Engineer: The target is an Hpt domain-containing protein from Thiomicrorhabdus: MHVDIDNLDMLKDIIGEELTDVLNIYMETTPDIILKLQEAVATQSVSTVESQAHTLKGSAANIGANQLSMISAELEQKAKHSDMDSLPGLLSKIETESKAVELALADYIKTF

The starting binder is a nanobody, numbered sequentially along its chain: EVQLVESGGGLVQTGGSLRLSCTASGSIFLFLEMGWYRQVPGTQYELVAGIRVGGSTNYEDSVKGRFTISRDNAKNTLYLQMNSLKPEDTGMYYCAGTDLRTQEESWGQGTQVTVSS

The predicted pose of the binder on its target:
């Protein structure tokens, strides 16, 4: 599963309709993180890859996108250790998974 | 655990402007309802301005039209633009956040704003 629906249902019970605002902000800000990752990988800026991957790891975990969070954690670790050869492949996995996460979140929002 | 760090305070003359910033560490900014508080020594803390996750704002009456709260979710940063400052705006300004999931409050260390006549 791209997003933990039980986790989202629990958050909805706690914070109500404000969860829609949280999810919309996630979807509005995540493309910028991915664009920064794309540029940083292309220019081999490992410090920027590390910091942006760290941010995505946290934000994805917060909304129950556990697979995206795990891939982001791996990208963060490879950037931290300057394993430049691994970065493009992990970025490609993030791009694919992030699109799947956004589709799942858009579908979840329709249930409000 | 979130840490909030304020900056941008200082000394300014009446009628001047300052912009306060508050950067949140950690990845929970998405869930923070945030605000700016101030304290004049010997008084209670008062809410100056608040902003919800969805962007709706509220202001103390004495600052309406002069102060603007905003948040930059991509930078995990809260701002307070303070215009037309008056000596009565002098005080210590604190950034504070409440996690919507837990209702846990976090406060910064504060930044001094001094408005001279």
């Amino acid at each position: 599963m791209h997003v933990d629906i039980d986790n989202l249902d629990m958050l909805k019970d706690i914070i109500g309709e404000e969860l829609t605002d949280v999810l919309n902000i996630y979807m509005e800000t995540t493309p910028d993180i991915i664009l920064k990752l794309q540029e940083a990988v292309a220019t081999q800026s490992v410090s920027t890859v590390e910091s942006q991957a760290h941010t995505l790891k946290g934000s994805a975990a917060n909304i129950g996108a556990n697979q995206l969070s795990m891939i982001s954690a791996e990208l963060e670790q490879k950037a931290k250790h300057s394993d430049m050869d691994s970065l493009p492949g992990l970025l490609s996995k993030i791009e694919t998974e992030s699109k799947a996460v956004e589709l799942a979140l858009a579908d979840y929002i329709k249930t409000f | 655990e979130v840490q909030l760090v304020e900056s941008g305070g200082g000394l300014v003359q009446t009628g001047g402007s300052l912009r306060l910033s508050c950067t949140a560490s950690g990845s929970i900014f998405l869930f923070l309802e945030m605000g700016w508080y101030r304290q004049v020594p010997g008084t209670q803390y008062e809410l100056v301005a608040g902003i919800r996750v969805g962007g709706s704002t509220n202001y103390e009456d004495s600052v309406k039209g002069r102060f603007t709260i905003s948040r930059d979710n991509a930078k995990n940063t809260l701002y307070l633009q303070m215009n037309s400052l008056k000596p009565e705006d002098t005080g210590m300004y604190y950034c504070a956040g409440t996690d919507l999931r837990t209702q846990e409050e976090s406060w910064g260390q504060g930044t001094q704003v001094t408005v001279s006549s």

Analyst: All structures and changes in binding discussed here are predicted, not measured.

Engineer: With V53→Y in the binder's CDR2, would you call the result stronger or weaker?

Analyst: Weaker, by prediction. V53 rests against the target's D21 and V22, while the tyrosine variant has no reliable placement. A large ring may not fit there. The starting sequence remains the working design.

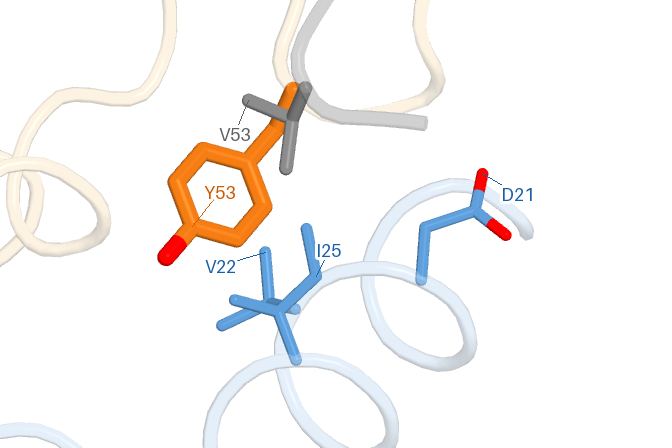
V53→Y beside target D21, V22 and I25, with the old side chain gray, the new one orange and target residues blue. Here and below, any dashes link polar atoms that lie close in one sampled model; the discussion ignores those that don't recur across predictions.

Engineer: V53→D: keep or toss?

Analyst: Toss; predicted binding is far worse, and the pose is uncertain. Aspartate would replace a hydrophobic contact with a negative charge near the target's acidic D21, so repulsion is plausible.

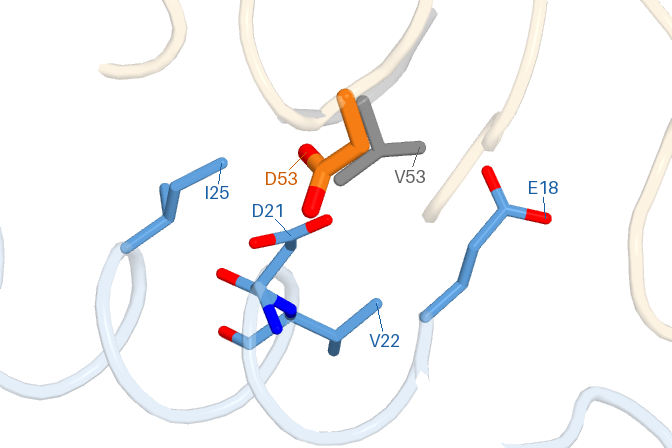
V53→D laid onto the earlier pose, with target E18, D21, V22 and I25.

Engineer: After R52→V and G54→R in CDR2, plus R101→V in CDR3, does binding go down?

Analyst: Yes, the prediction falls sharply, with no dependable pose. Valine cannot reproduce R52's salt bridge to target E18. The other edits shorten a side chain touching target L11 and add bulk where glycine grazes target D21. Their separate effects are unknown.

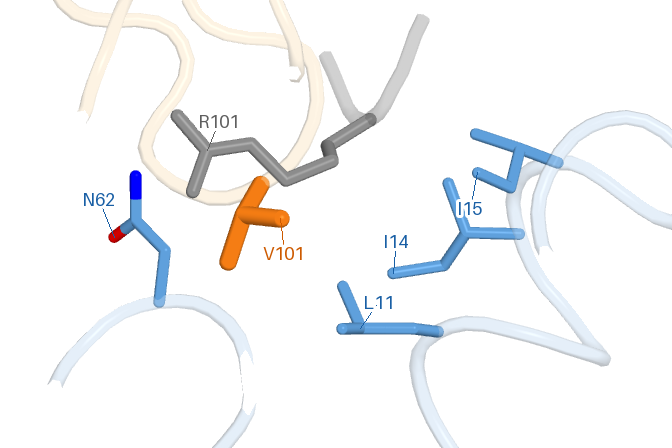
R101→V with target L11, I14, I15 and N62.

Engineer: Suppose someone swapped in L30→I and L32→P in CDR1, with L100→V in CDR3. Would that be an upgrade?

Analyst: No, a large predicted downgrade, and the binder's position is unresolved. In the working design, L30 meets target I25, Y26 and S59, L100 meets target I15 and E18, and L32 has no steady partner. Branching nearer the backbone could spoil that packing, or proline could distort the loop.

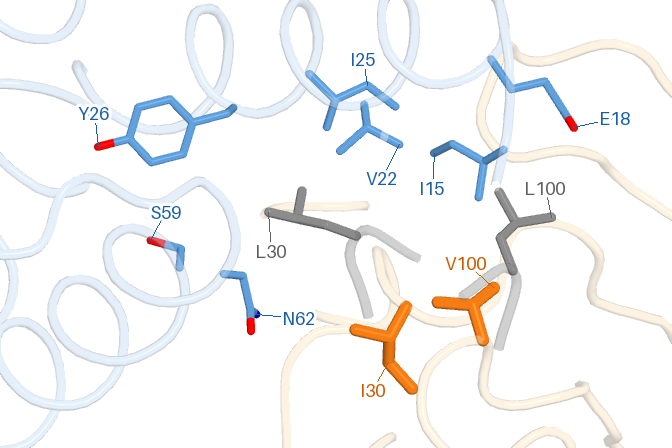
L100→V and L30→I laid onto the earlier pose, with target I15, E18, V22, I25 and Y26.

Engineer: Is G54→A alone worth pursuing?

Analyst: No, it is expected to bind far worse, with no trustworthy pose. The glycine only brushes target D21, so its contacts don't explain such a loss.

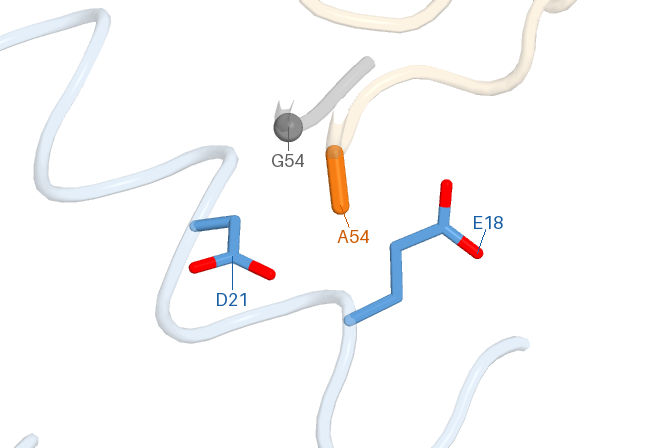
G54→A with target E18 and D21.

Engineer: Is binding enhanced by F29→Y in CDR1?

Analyst: Yes, predicted binding improves. F29 has no consistent target contact, whereas Y29 lies against the target's V22, I25 and Y26, a largely hydrophobic patch suited to an aromatic ring. The pose also shifts. Binder L32 gains target I15 and E18, and binder L30 trades target I25 for N62. Binder S27 loses its contact with target G58 and its backbone hydrogen bond to N62. The benefit may come from this whole rearrangement. Y29 enters the working design.

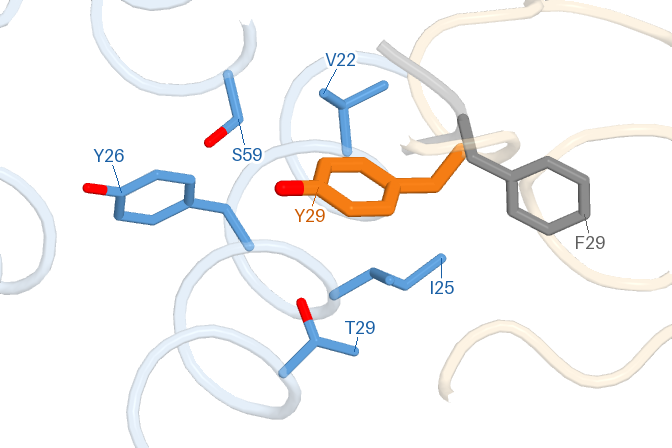
F29→Y with the old binder laid onto the new pose, beside target V22, I25 and Y26.

Engineer: Would L100→M make a stronger or weaker binder?

Analyst: Stronger, as modelled. In the shifted pose, L100 touches target L11 and V22. Methionine retains both and also reaches I15, probably because its longer, flexible chain follows this hydrophobic surface better. M100 carries forward.

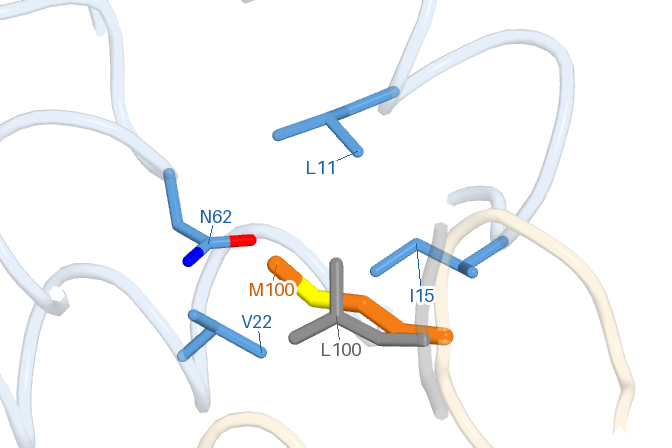
L100→M with target L11, I15, V22 and N62.

Engineer: S27→T, L32→F and R101→Y together: keep or toss?

Analyst: Toss; computed binding worsens greatly. Binder position 27 still just skims target T55 and S59. F32 keeps leucine's contact with target I15 but loses E18. Like arginine, Y101 touches target L11 and hydrogen-bonds to N7 and the backbone of N62, and it adds packing against M10 and N62. Extra contacts evidently don't guarantee a better prediction, and these don't identify the cause.

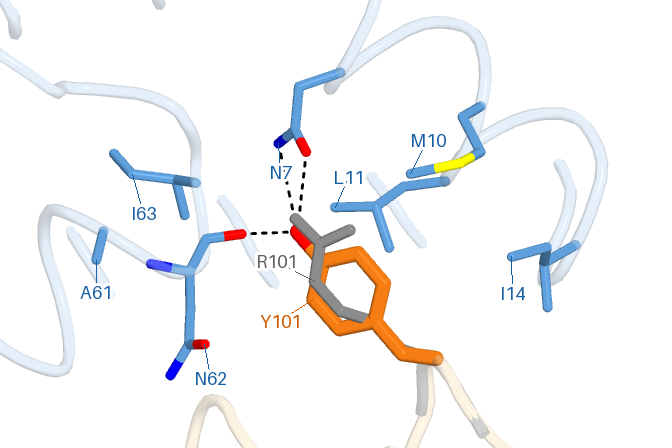
R101→Y with target N7, M10, L11 and N62.

Engineer: After L32→I, G54→S and N58→K, does binding go down?

Analyst: No, the prediction goes up instead. I32 preserves leucine's contacts with target I15 and E18. Where glycine hardly reaches the target, S54 sits against E18 and hydrogen-bonds to it, a natural pairing of hydroxyl and carboxylate. Binder V53 gains contact with target D21, while CDR2 position 58 has no steady partner before or after. The new bond could help, but no edit can be credited alone. All three join the working design.

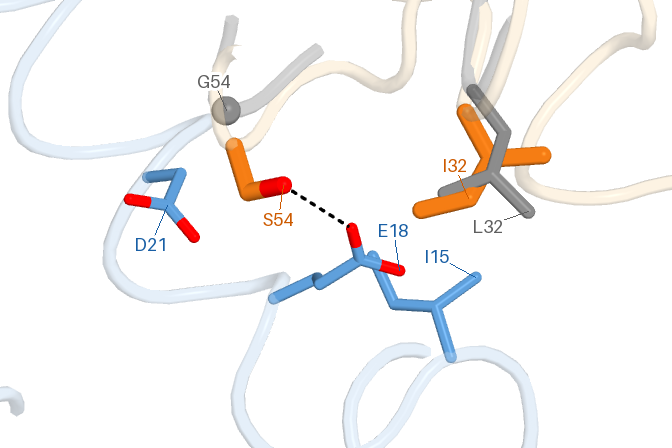
L32→I and G54→S with target I15, E18 and D21.

Engineer: Would swapping in R52→H be an upgrade?

Analyst: No, a major predicted downgrade, without a settled pose. Histidine is shorter than arginine and mostly uncharged at neutral pH, so it probably cannot sustain the salt bridge to target E18.

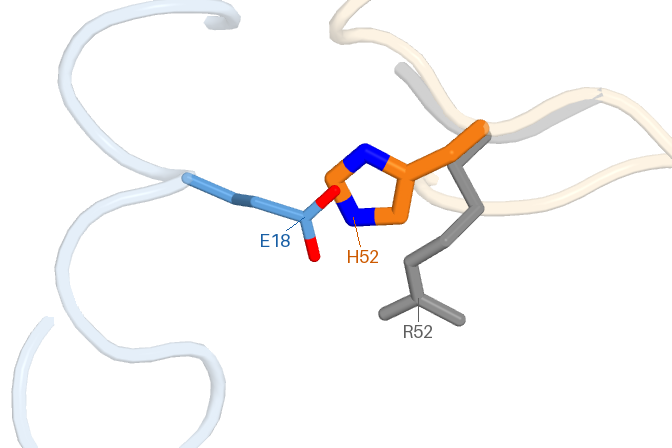
R52→H laid onto the earlier pose, with target E18.

Engineer: Is the combination of L30→H, S54→R and R101→L worth pursuing?

Analyst: No, modelled binding is much worse and the placement is doubtful. Histidine puts a polar ring where leucine meets target N62, and a long arginine replaces the small serine bonded to target E18. Leucine at 101 cannot make side-chain hydrogen bonds near target N7 and N62. Any of these could contribute.

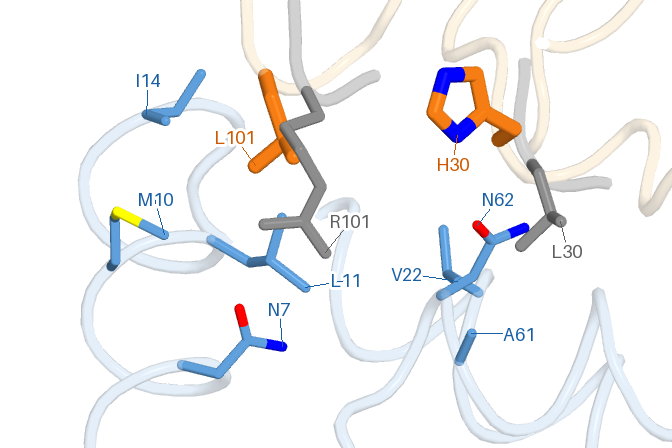
R101→L and L30→H with target N7, L11, V22 and N62.

Engineer: Is binding enhanced by R52→Q, S54→N and R101→S?

Analyst: No, it is predicted to be greatly diminished, and no convincing pose emerges. All three replacements are polar, but glutamine lacks the charge to pair with target E18, asparagine changes the hydrogen-bonding geometry there, and serine is probably too short to span target N7, L11 and N62. Polarity alone seems insufficient.

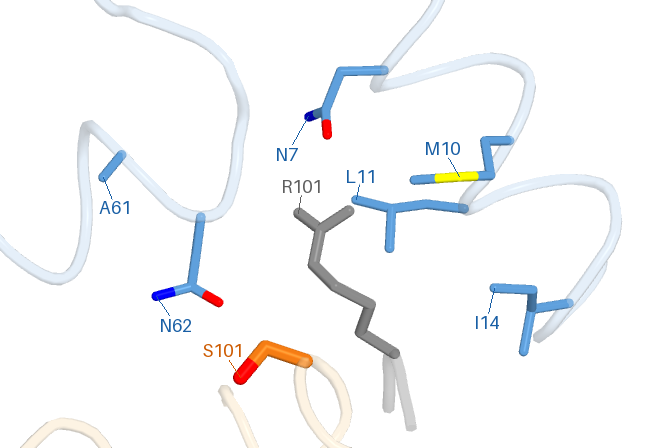
R101→S laid onto the earlier pose, with target N7, L11 and N62.

Engineer: With just I32→F, stronger or weaker?

Analyst: Far weaker, by prediction, with an unreliable pose. Leucine and isoleucine both fit against target I15 and E18, where a rigid ring may be too bulky. Phenylalanine here might also have hurt the earlier combination containing L32→F.

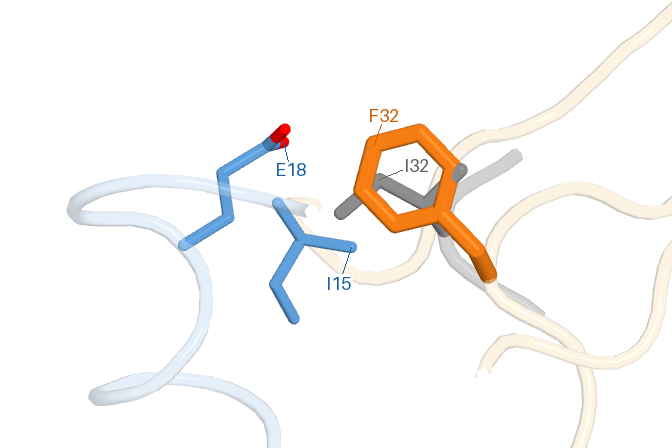
I32→F with target I15 and E18.

Engineer: Y29→F, L30→V and M100→L: keep or toss?

Analyst: Toss; expected binding drops steeply. F29 holds on to target I25 but loses V22 and Y26. V30 still touches target N62, and L100 keeps methionine's partners while adding N62. Binder R101 now leans on N62 but loses its hydrogen bond to that residue's backbone. Two edits undo earlier predicted gains, which fits the result without isolating a cause.

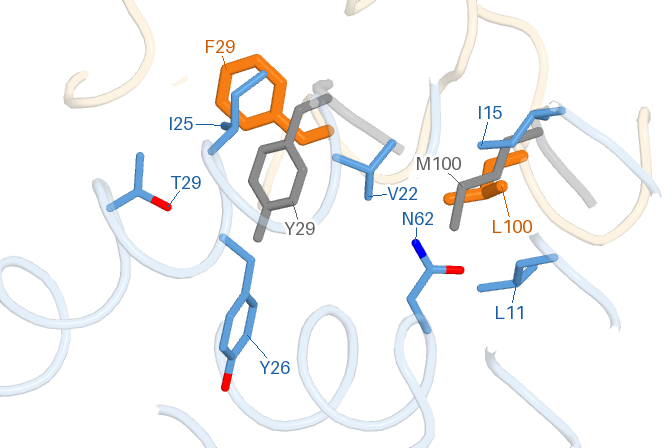
Y29→F and M100→L with target L11, I15, V22, I25 and Y26.

Engineer: After S27→T, I32→K and V53→Y, does binding go down?

Analyst: Yes, heavily in the prediction, and the binder has no clear placement. S27 only grazes target T55 and S59. Lysine at 32 might pair with target E18 but would bring charge beside hydrophobic I15. Tyrosine at 53, already unfavorable alone in the starting design, may crowd target E18, D21 and V22. The effects can't be separated.

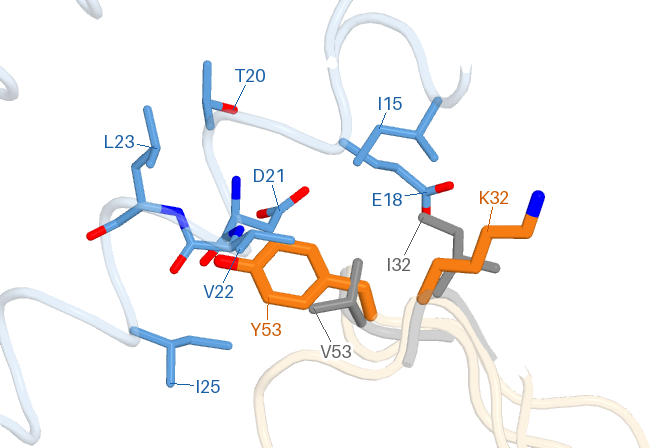
V53→Y and I32→K laid onto the earlier pose, with target I15, E18, D21 and V22.

Engineer: Suppose someone swapped in Q103→L in CDR3. Would that be an upgrade?

Analyst: Yes, a predicted upgrade. Both side chains contact target I14, but leucine offers it a hydrocarbon surface in place of a polar amide, probably a better match. L103 stays in the working design.

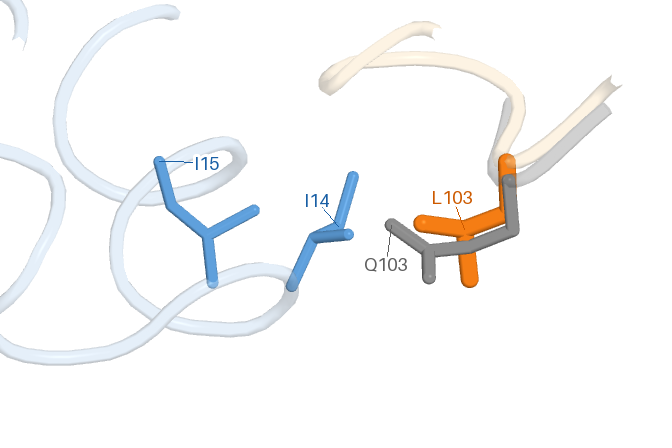
Q103→L with target I14 and I15.

Engineer: Which design is best overall?

Analyst: The one carrying F29→Y, L32→I, G54→S, N58→K, L100→M and Q103→L. It has a confidently modelled interface and is predicted to bind far better than the start.

Its sequence is: EVQLVESGGGLVQTGGSLRLSCTASGSIYLFIEMGWYRQVPGTQYELVAGIRVSGSTKYEDSVKGRFTISRDNAKNTLYLQMNSLKPEDTGMYYCAGTDMRTLEESWGQGTQVTVSS

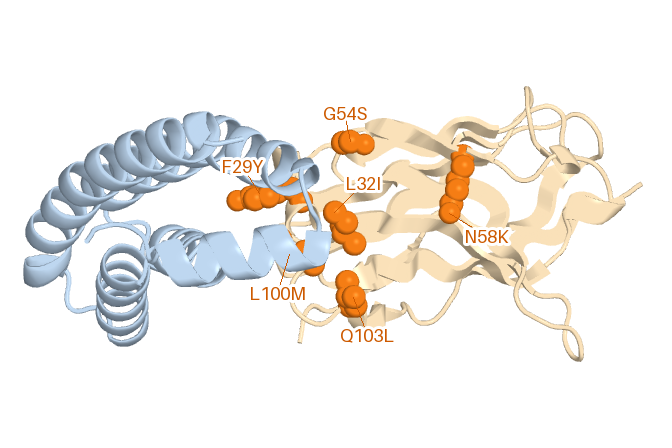
The final complex, with the target pale blue, the binder pale orange and side chains that differ from the start as orange spheres.

Engineer: What does this target want from a binder?

Analyst: The predictions favor well-fitted hydrophobic side chains along its helices. That means tyrosine at binder position 29 against target V22, I25 and Y26, methionine at 100 against L11, I15, V22 and N62, and leucine at 103 against I14. Modest aliphatic residues suit binder position 32, by target I15 and E18, and position 53, by E18, D21 and V22. Binder L30 rests on target S59 and N62, and framework N73 on I25.

The favored polar contacts are specific. Target E18 takes a salt bridge from binder R52 and a hydrogen bond from S54. Binder R101 hydrogen-bonds to target N7 and the backbone of N62. The evidence for S54, R101 and L30 is less direct, since none is introduced or replaced alone.

The predictions argue against aromatic rings at binder positions 32 and 53, a negative charge at 53, alanine at 54 in the starting design, and giving up the arginine at 52.